Student: The target is YhcF, a GntR-family DNA-binding transcriptional regulator from Clostridium: MNLELKNFEFNDKESIYLQIIELIKKSIALGELKSGDKLPSVREMSTALGVNPNTLQRAYGELERLGITYTKRGMGSFVNETDDSADSLKEDMVYDIARKFLKEMKSMGIEKREAIKIIKELEEE

The starting nanobody, numbered sequentially, is: QVQLQESGGGLVQAGGSLRLSCAASGFPQHRALYGWYRQAPGKEREFVAWINRVGVTKYADSVKGRFTISRDNAKNTVYLQMNSLKPEDTAVYYCARYYVSSLYGEDYWGQGTQVTVSS

Computed backbone of the complex, before any changes:
Amino acid sequence: MNLELKNFEFNDKESIYLQIIELIKKSIALGELKSGDKLPSVREMSTALGVNPNTLQRAYGELERLGITYTKRGMGSFVNETDDSADSLKEDMVYDIARKFLKEMKSMGIEKREAIKIIKELEEE
Amino acid sequence: QVQLQESGGGLVQAGGSLRLSCAASGFPQHRALYGWYRQAPGKEREFVAWINRVGVTKYADSVKGRFTISRDNAKNTVYLQMNSLKPEDTAVYYCARYYVSSLYGEDYWGQGTQVTVSS
Repeated sequence: MNLELKNFEFNDKESIYLQIIELIKKSIALGELKSGDKLPSVREMSTALGVNPNTLQRAYGELERLGITYTKRGMGSFVNETDDSADSLKEDMVYDIARKFLKEMKSMGIEKREAIKIIKELEEE
Repeated sequence: QVQLQESGGGLVQAGGSLRLSCAASGFPQHRALYGWYRQAPGKEREFVAWINRVGVTKYADSVKGRFTISRDNAKNTVYLQMNSLKPEDTAVYYCARYYVSSLYGEDYWGQGTQVTVSS
């Protein structure tokens, strides 16, 4: 299974290792990586993304610590097969985005009710 | 609005046992990484144990075989069973819950619960 790496671009406002974690989490949430799929090796991903192997090792280690992936000795890293799913991970990610949105709005003095009004006024593009 | 509340600390004699609980509130139900950390007076906060979303655990060498971390996802609660306690285990114990996202790496910490082990 190949990730869609050619179109991926890092931003320079967030740490690279966190962006790699998000890329992989999102690929699982969208079904591009499925339960039991093998992740690209650190070497393959380093080459594809132009990222230091140590940064990738950190990202892959964190994914394993979070229980999103597991490692088979000598075979690499794999999407966790006991995860009841892409849907569960997607829900976590969507909720987290919404929570961060509300936190940012509150820091600007905009409470939840006003933030909801703003969302209702926006048009989907 | 995220709150972690530790409980179950107290005074116990060496060789005794305690069970710490960490209840999380302010979330929808999520499977997350939980950890326990401790801090003795005048020392840096140190890792004790973690349990990830699929139940894999890790322990500091100093507590292996004596402490057991477990979780009850239905109650959104994590436990630390502490057996064969030693005076060196005396510390404030903190529960932590971790989310990691591309925008923010966020850790949530509880208030801490005191564990005192008398010789």

Tutor: Every structure and binding outcome here comes from computation, not experiment.

Student: The binder's R31, in CDR1, forms a salt bridge with the target's D84. If the binder carried R31→F, would binding get stronger?

Tutor: Yes, it is predicted to get much stronger. F31 nestles against the target's G67, I68, S85, S88 and L89, and its backbone hydrogen-bonds to D92. This uncharged patch probably suits an aromatic ring better than a charge. The variant becomes our template, the design that further changes build on.

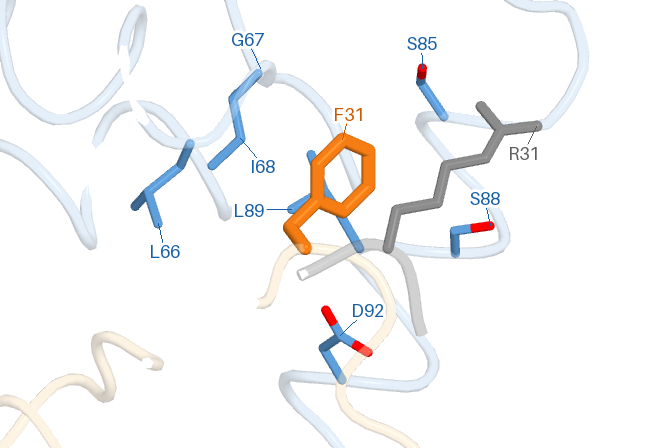
R31→F near the target's I68, L89 and D92, with the old binder overlaid on the new pose (old side chain gray, new orange, target residues blue). These views use one predicted model apiece and draw its polar contacts as dashes; the discussion ignores those that don't recur across predictions.

Student: The binder's P28 touches the target's E91 and Y95, F31 fills that patch, and R53 bonds with the target's D84 and S88. Before I order P28→T, F31→Y and R53→S together, do they hurt binding?

Tutor: Yes, predicted binding suffers, so the template stays. T28, Y31 and S53 hydrogen-bond to the target's R99, S85 and L66 backbone, respectively, but the binder's F27 leaves the target's Y95 and R99. Lost packing may outweigh the new bonds.

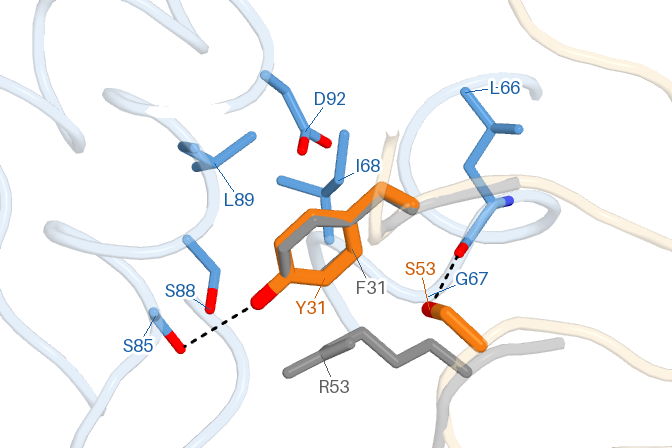
F31→Y and R53→S beside the target's L66, I68, S85 and L89.

Student: The binder's L33 rests on the target's R65, and Y99 on its D92 and D96. Were the binder to carry L33→E and Y99→H, how would it fare?

Tutor: Far worse than the template, by prediction. E33 pairs with the target's R65 and touches L66, but H99 has no lasting contact. Losing the tyrosine's packing or partly burying a charge could be responsible.

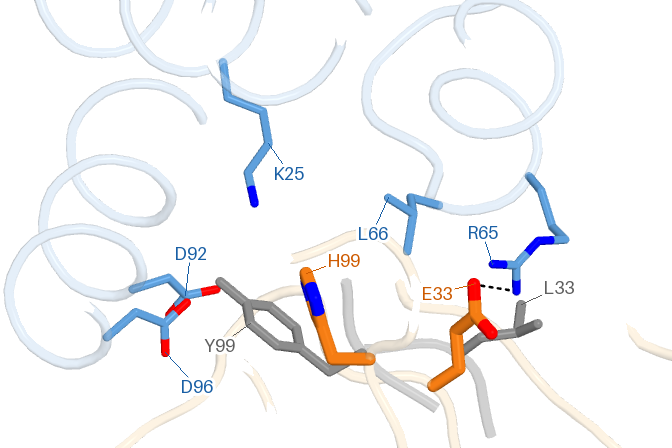
L33→E and Y99→H with the target's R65, L66, D92 and D96.

Student: The binder's H30 touches the target's S88 and hydrogen-bonds to E91 and D92, while S102 meets the target's E22. Do H30→K and S102→Y weaken the interaction?

Tutor: Yes, the modelled interaction weakens. K30 forms a salt bridge with the target's E91, and Y102 reaches its E14 as well as E22. However, the binder's P28 loses E91 and Y95, suggesting that CDR1 sits less snugly.

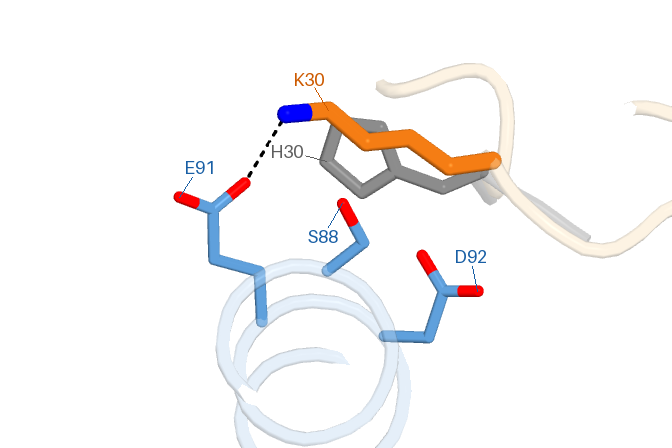
H30→K beside the target's S88, E91 and D92.

Student: The binder's Y104, in CDR3, only grazes the target's L18, R99 and K103. How would Y104→G change the interaction?

Tutor: It is expected to change little, so the template stays. G104 just brushes L18, and although some contacts elsewhere disappear, the ring seems dispensable.

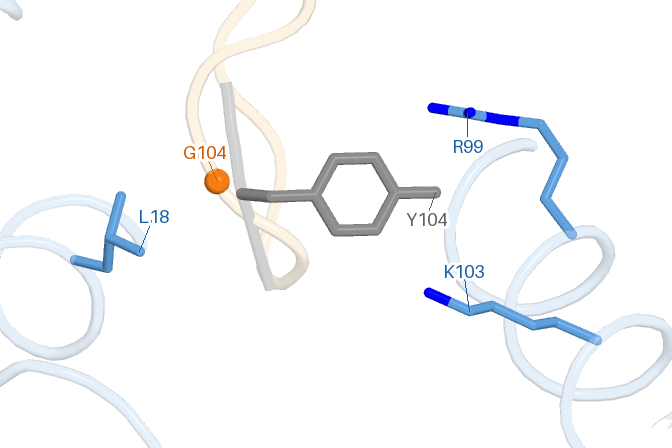
Y104→G near the target's L18, R99 and K103.

Student: The binder's W50 lies against the target's R65, N52 bonds to that residue's backbone and touches L66, and Y98 meets the target's E62. With W50→R, N52→R and Y98→V, would binding get stronger?

Tutor: No, predicted binding weakens sharply instead. The variant cannot be placed reliably, so its contacts are unknown. Removing aromatic rings and putting positive charges near the target's R65 are both plausible causes.

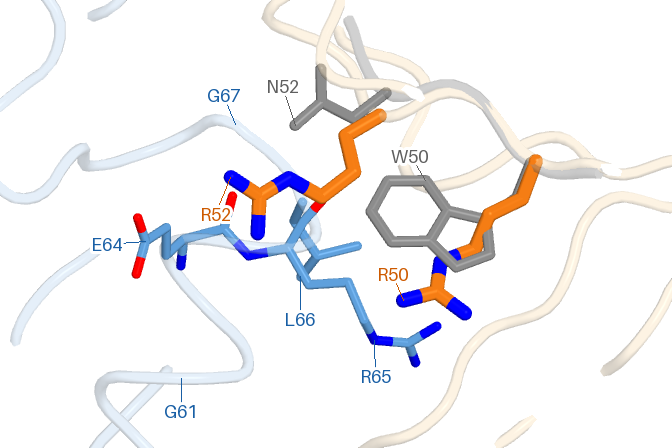
W50→R and N52→R overlaid on the template's pose, near the target's E64, R65 and L66.

Student: The binder's Y99 contacts the target's D92 and D96, and L103 its K100. Before I order Y99→K with L103→W, does the pair hurt binding?

Tutor: Yes, computed binding suffers. W103 adds the target's I97, but K99 finds no steady partner despite the nearby acids. As with histidine, the missing tyrosine packing may matter, though neither variant isolates it.

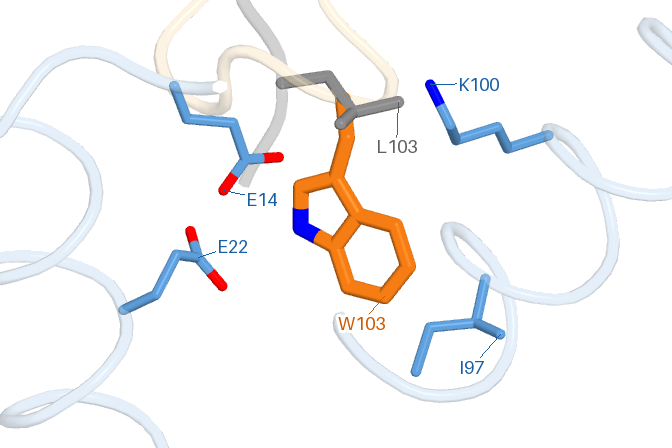
L103→W beside the target's I97 and K100.

Student: The binder's F27 leans on the target's Y95 and R99, W50 leans on its R65, and Y104 hardly engages. How would a binder with F27→I, W50→L and Y104→P fare?

Tutor: Far worse than the template, with no dependable pose predicted. Lost aromatic packing or a proline constraining CDR3 might explain it, but there are no contacts to judge by.

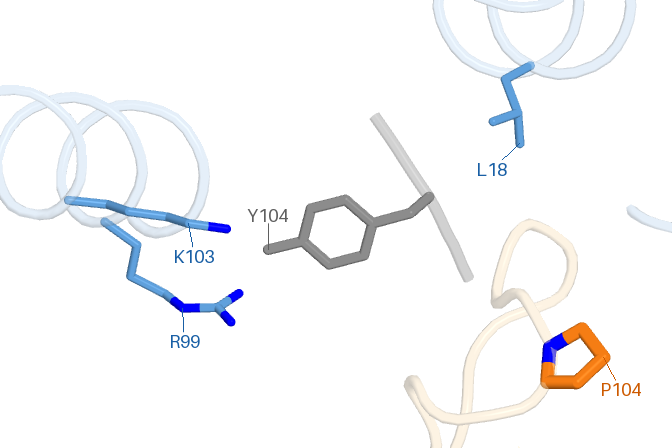
Y104→P overlaid on the template's pose, near the target's L18, R99 and K103.

Student: The binder's P28 sits against the target's E91 and Y95. Does P28→T alone weaken the interaction?

Tutor: Yes, it weakens the predicted interaction. T28 keeps Y95 and hydrogen-bonds to the target's R99, but the binder's F27 loses both, as in the earlier threonine variant. Proline's rigidity may hold its neighbor in place.

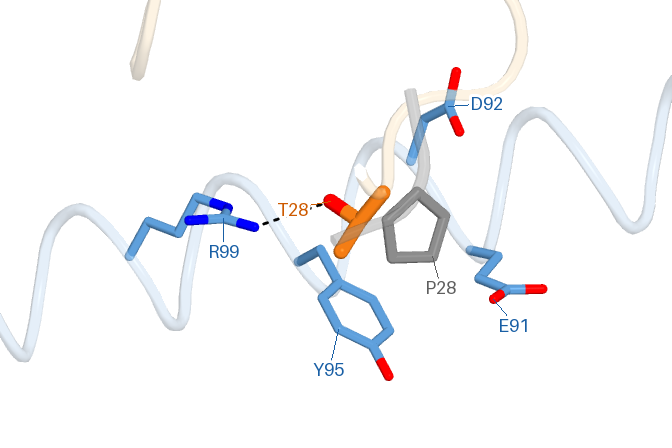
P28→T with the target's E91, Y95 and R99.

Student: The binder's L103 touches the target's K100. How would L103→Y change the interaction?

Tutor: Predicted binding stays about level, so leucine remains. Y103 adds the target's D96 and I97, while the binder's F27 and P28 lose contacts. Gains and losses may cancel.

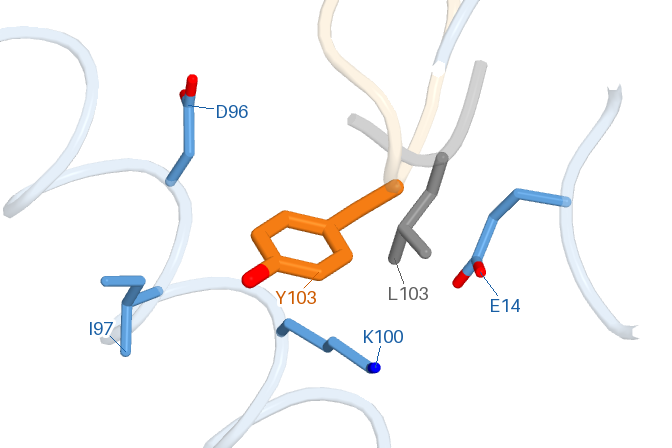
L103→Y beside the target's D96, I97 and K100.

Student: The binder's R53, in CDR2, pairs with the target's D84 and hydrogen-bonds to S88, while Y104 skims the surface. With R53→A and Y104→G, would binding get stronger?

Tutor: Yes, it is predicted to strengthen, and this becomes the template. A53 and G104 scarcely reach the target, but the binder's V54 now meets the target's N80. Since Y104→G alone is neutral, R53→A probably supplies the gain, perhaps by letting CDR2 settle without a bulky arginine.

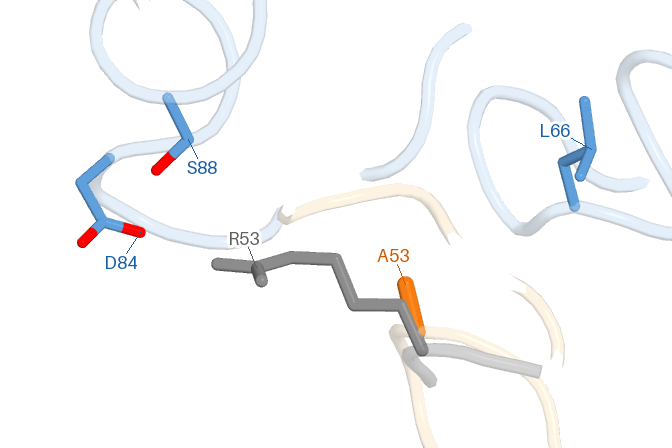
R53→A near the target's L66, D84 and S88.

Student: The binder's L33 touches the target's R65. V100 tucks against the target's I21 and L66, with a backbone bond to K25. Before I order L33→E with V100→R, do they hurt binding?

Tutor: Yes, modelled binding suffers badly. E33 and R100 form salt bridges with the target's R65 and E62, respectively, but R100 leaves I21 and L66 and approaches the positive R65. Charges seem poorly suited to this partly hydrophobic site, though neither change is isolated.

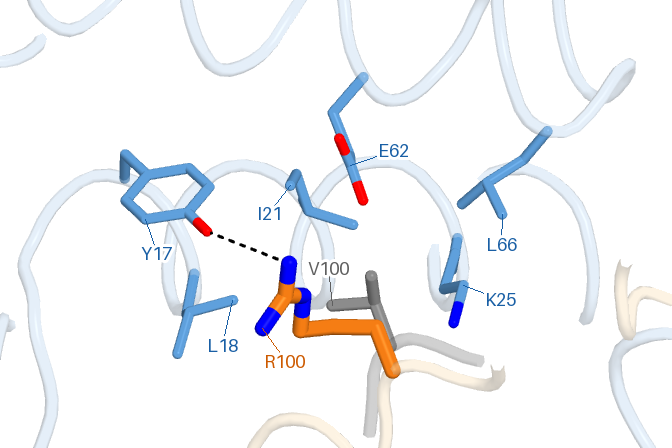
V100→R among the target's Y17, I21, E62 and L66.

Student: The binder's V100 holds that site, L103 touches the target's K100, and G104 brushes its L18. Were it to carry V100→A, L103→G and G104→M, how would it fare?

Tutor: It is expected to do worse than the template. M104 takes over K100 as G103 lets go, and A100 keeps only the backbone bond to the target's K25. Alanine may be too short to reach I21 and L66.

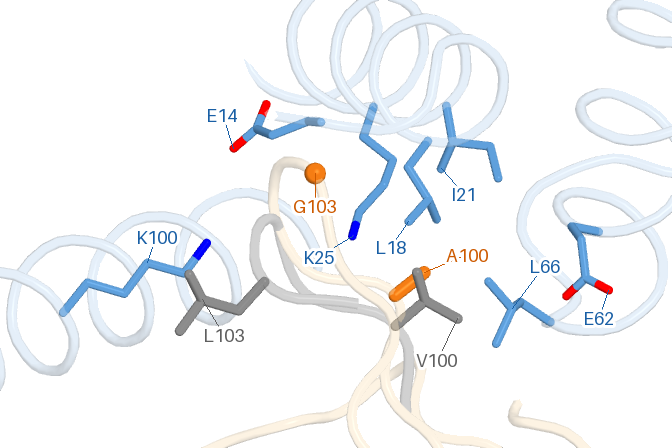
V100→A and L103→G with the target's I21, K25, L66 and K100.

Student: The binder's S102 touches the target's E22, L103 touches its K100, and G105 has no regular partner. Do S102→R, L103→Q and G105→E weaken the interaction?

Tutor: No, the predicted interaction tightens, making this the template. R102 keeps E22 and adds a salt bridge with the target's E14, while Q103 retains K100. E105 pairs with the target's R58 and hydrogen-bonds to its Y17. Matching charges probably help, though the credit cannot be divided.

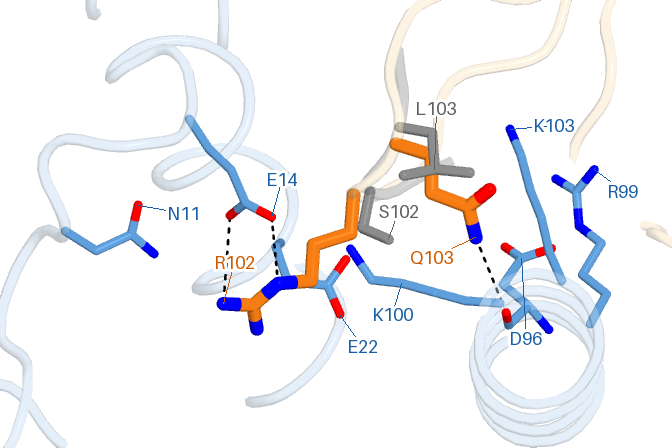
S102→R and L103→Q near the target's E14, E22 and K100.

Student: The binder's A32 grazes the target's L66, S101 meets its D96, and R102 engages its E14 and E22. How would A32→V, S101→W and R102→Y change the interaction?

Tutor: Computed binding stays about the same, so the template stands. V32 still only grazes L66, W101 adds the target's R99, and Y102 trades the E14 salt bridge for contact with K100 and a backbone bond to E22. Added packing may offset the lost charge pair.

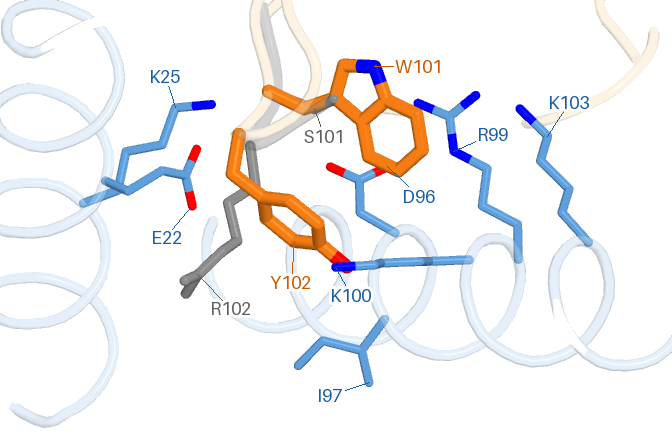
S101→W and R102→Y beside the target's E22, D96, R99 and K100.

Student: Which design ranks best overall?

Tutor: The one carrying R31→F, R53→A, S102→R, L103→Q, Y104→G and G105→E, predicted to bind far better than the start: QVQLQESGGGLVQAGGSLRLSCAASGFPQHFALYGWYRQAPGKEREFVAWINAVGVTKYADSVKGRFTISRDNAKNTVYLQMNSLKPEDTAVYYCARYYVSRQGEEDYWGQGTQVTVSS

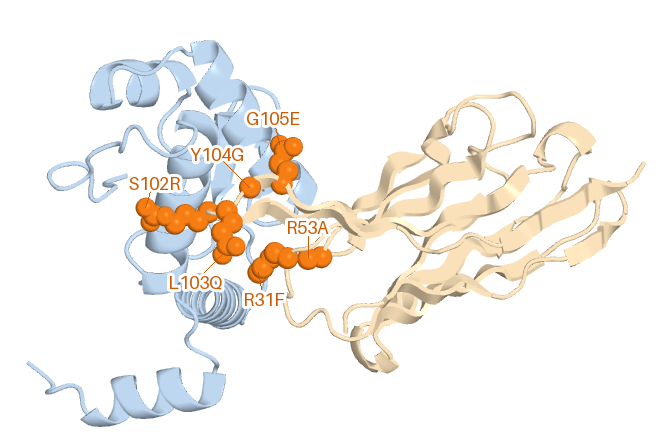
The final complex, with the target pale blue, the binder pale orange and side chains that differ from the start as orange spheres.

Student: What does this target want from a binder?

Tutor: The predictions favor phenylalanine at binder position 31, against the target's I68 and L89, and proline at 28, beside its Y95. Combined changes suggest keeping the binder's L33, W50, N52 and Y98 around the target's R65, a compact hydrophobic V100 against its I21 and L66, and Y99 on its D96. They also favor a small side chain at binder position 53, a positive one at 102 facing the target's E14, and a negative one at 105 facing its R58. Binder positions 103 and 104 look more forgiving. Avoid trading hydrophobic or aromatic packing for charges in the middle of the interface, where such variants are predicted to bind worse even when new salt bridges form.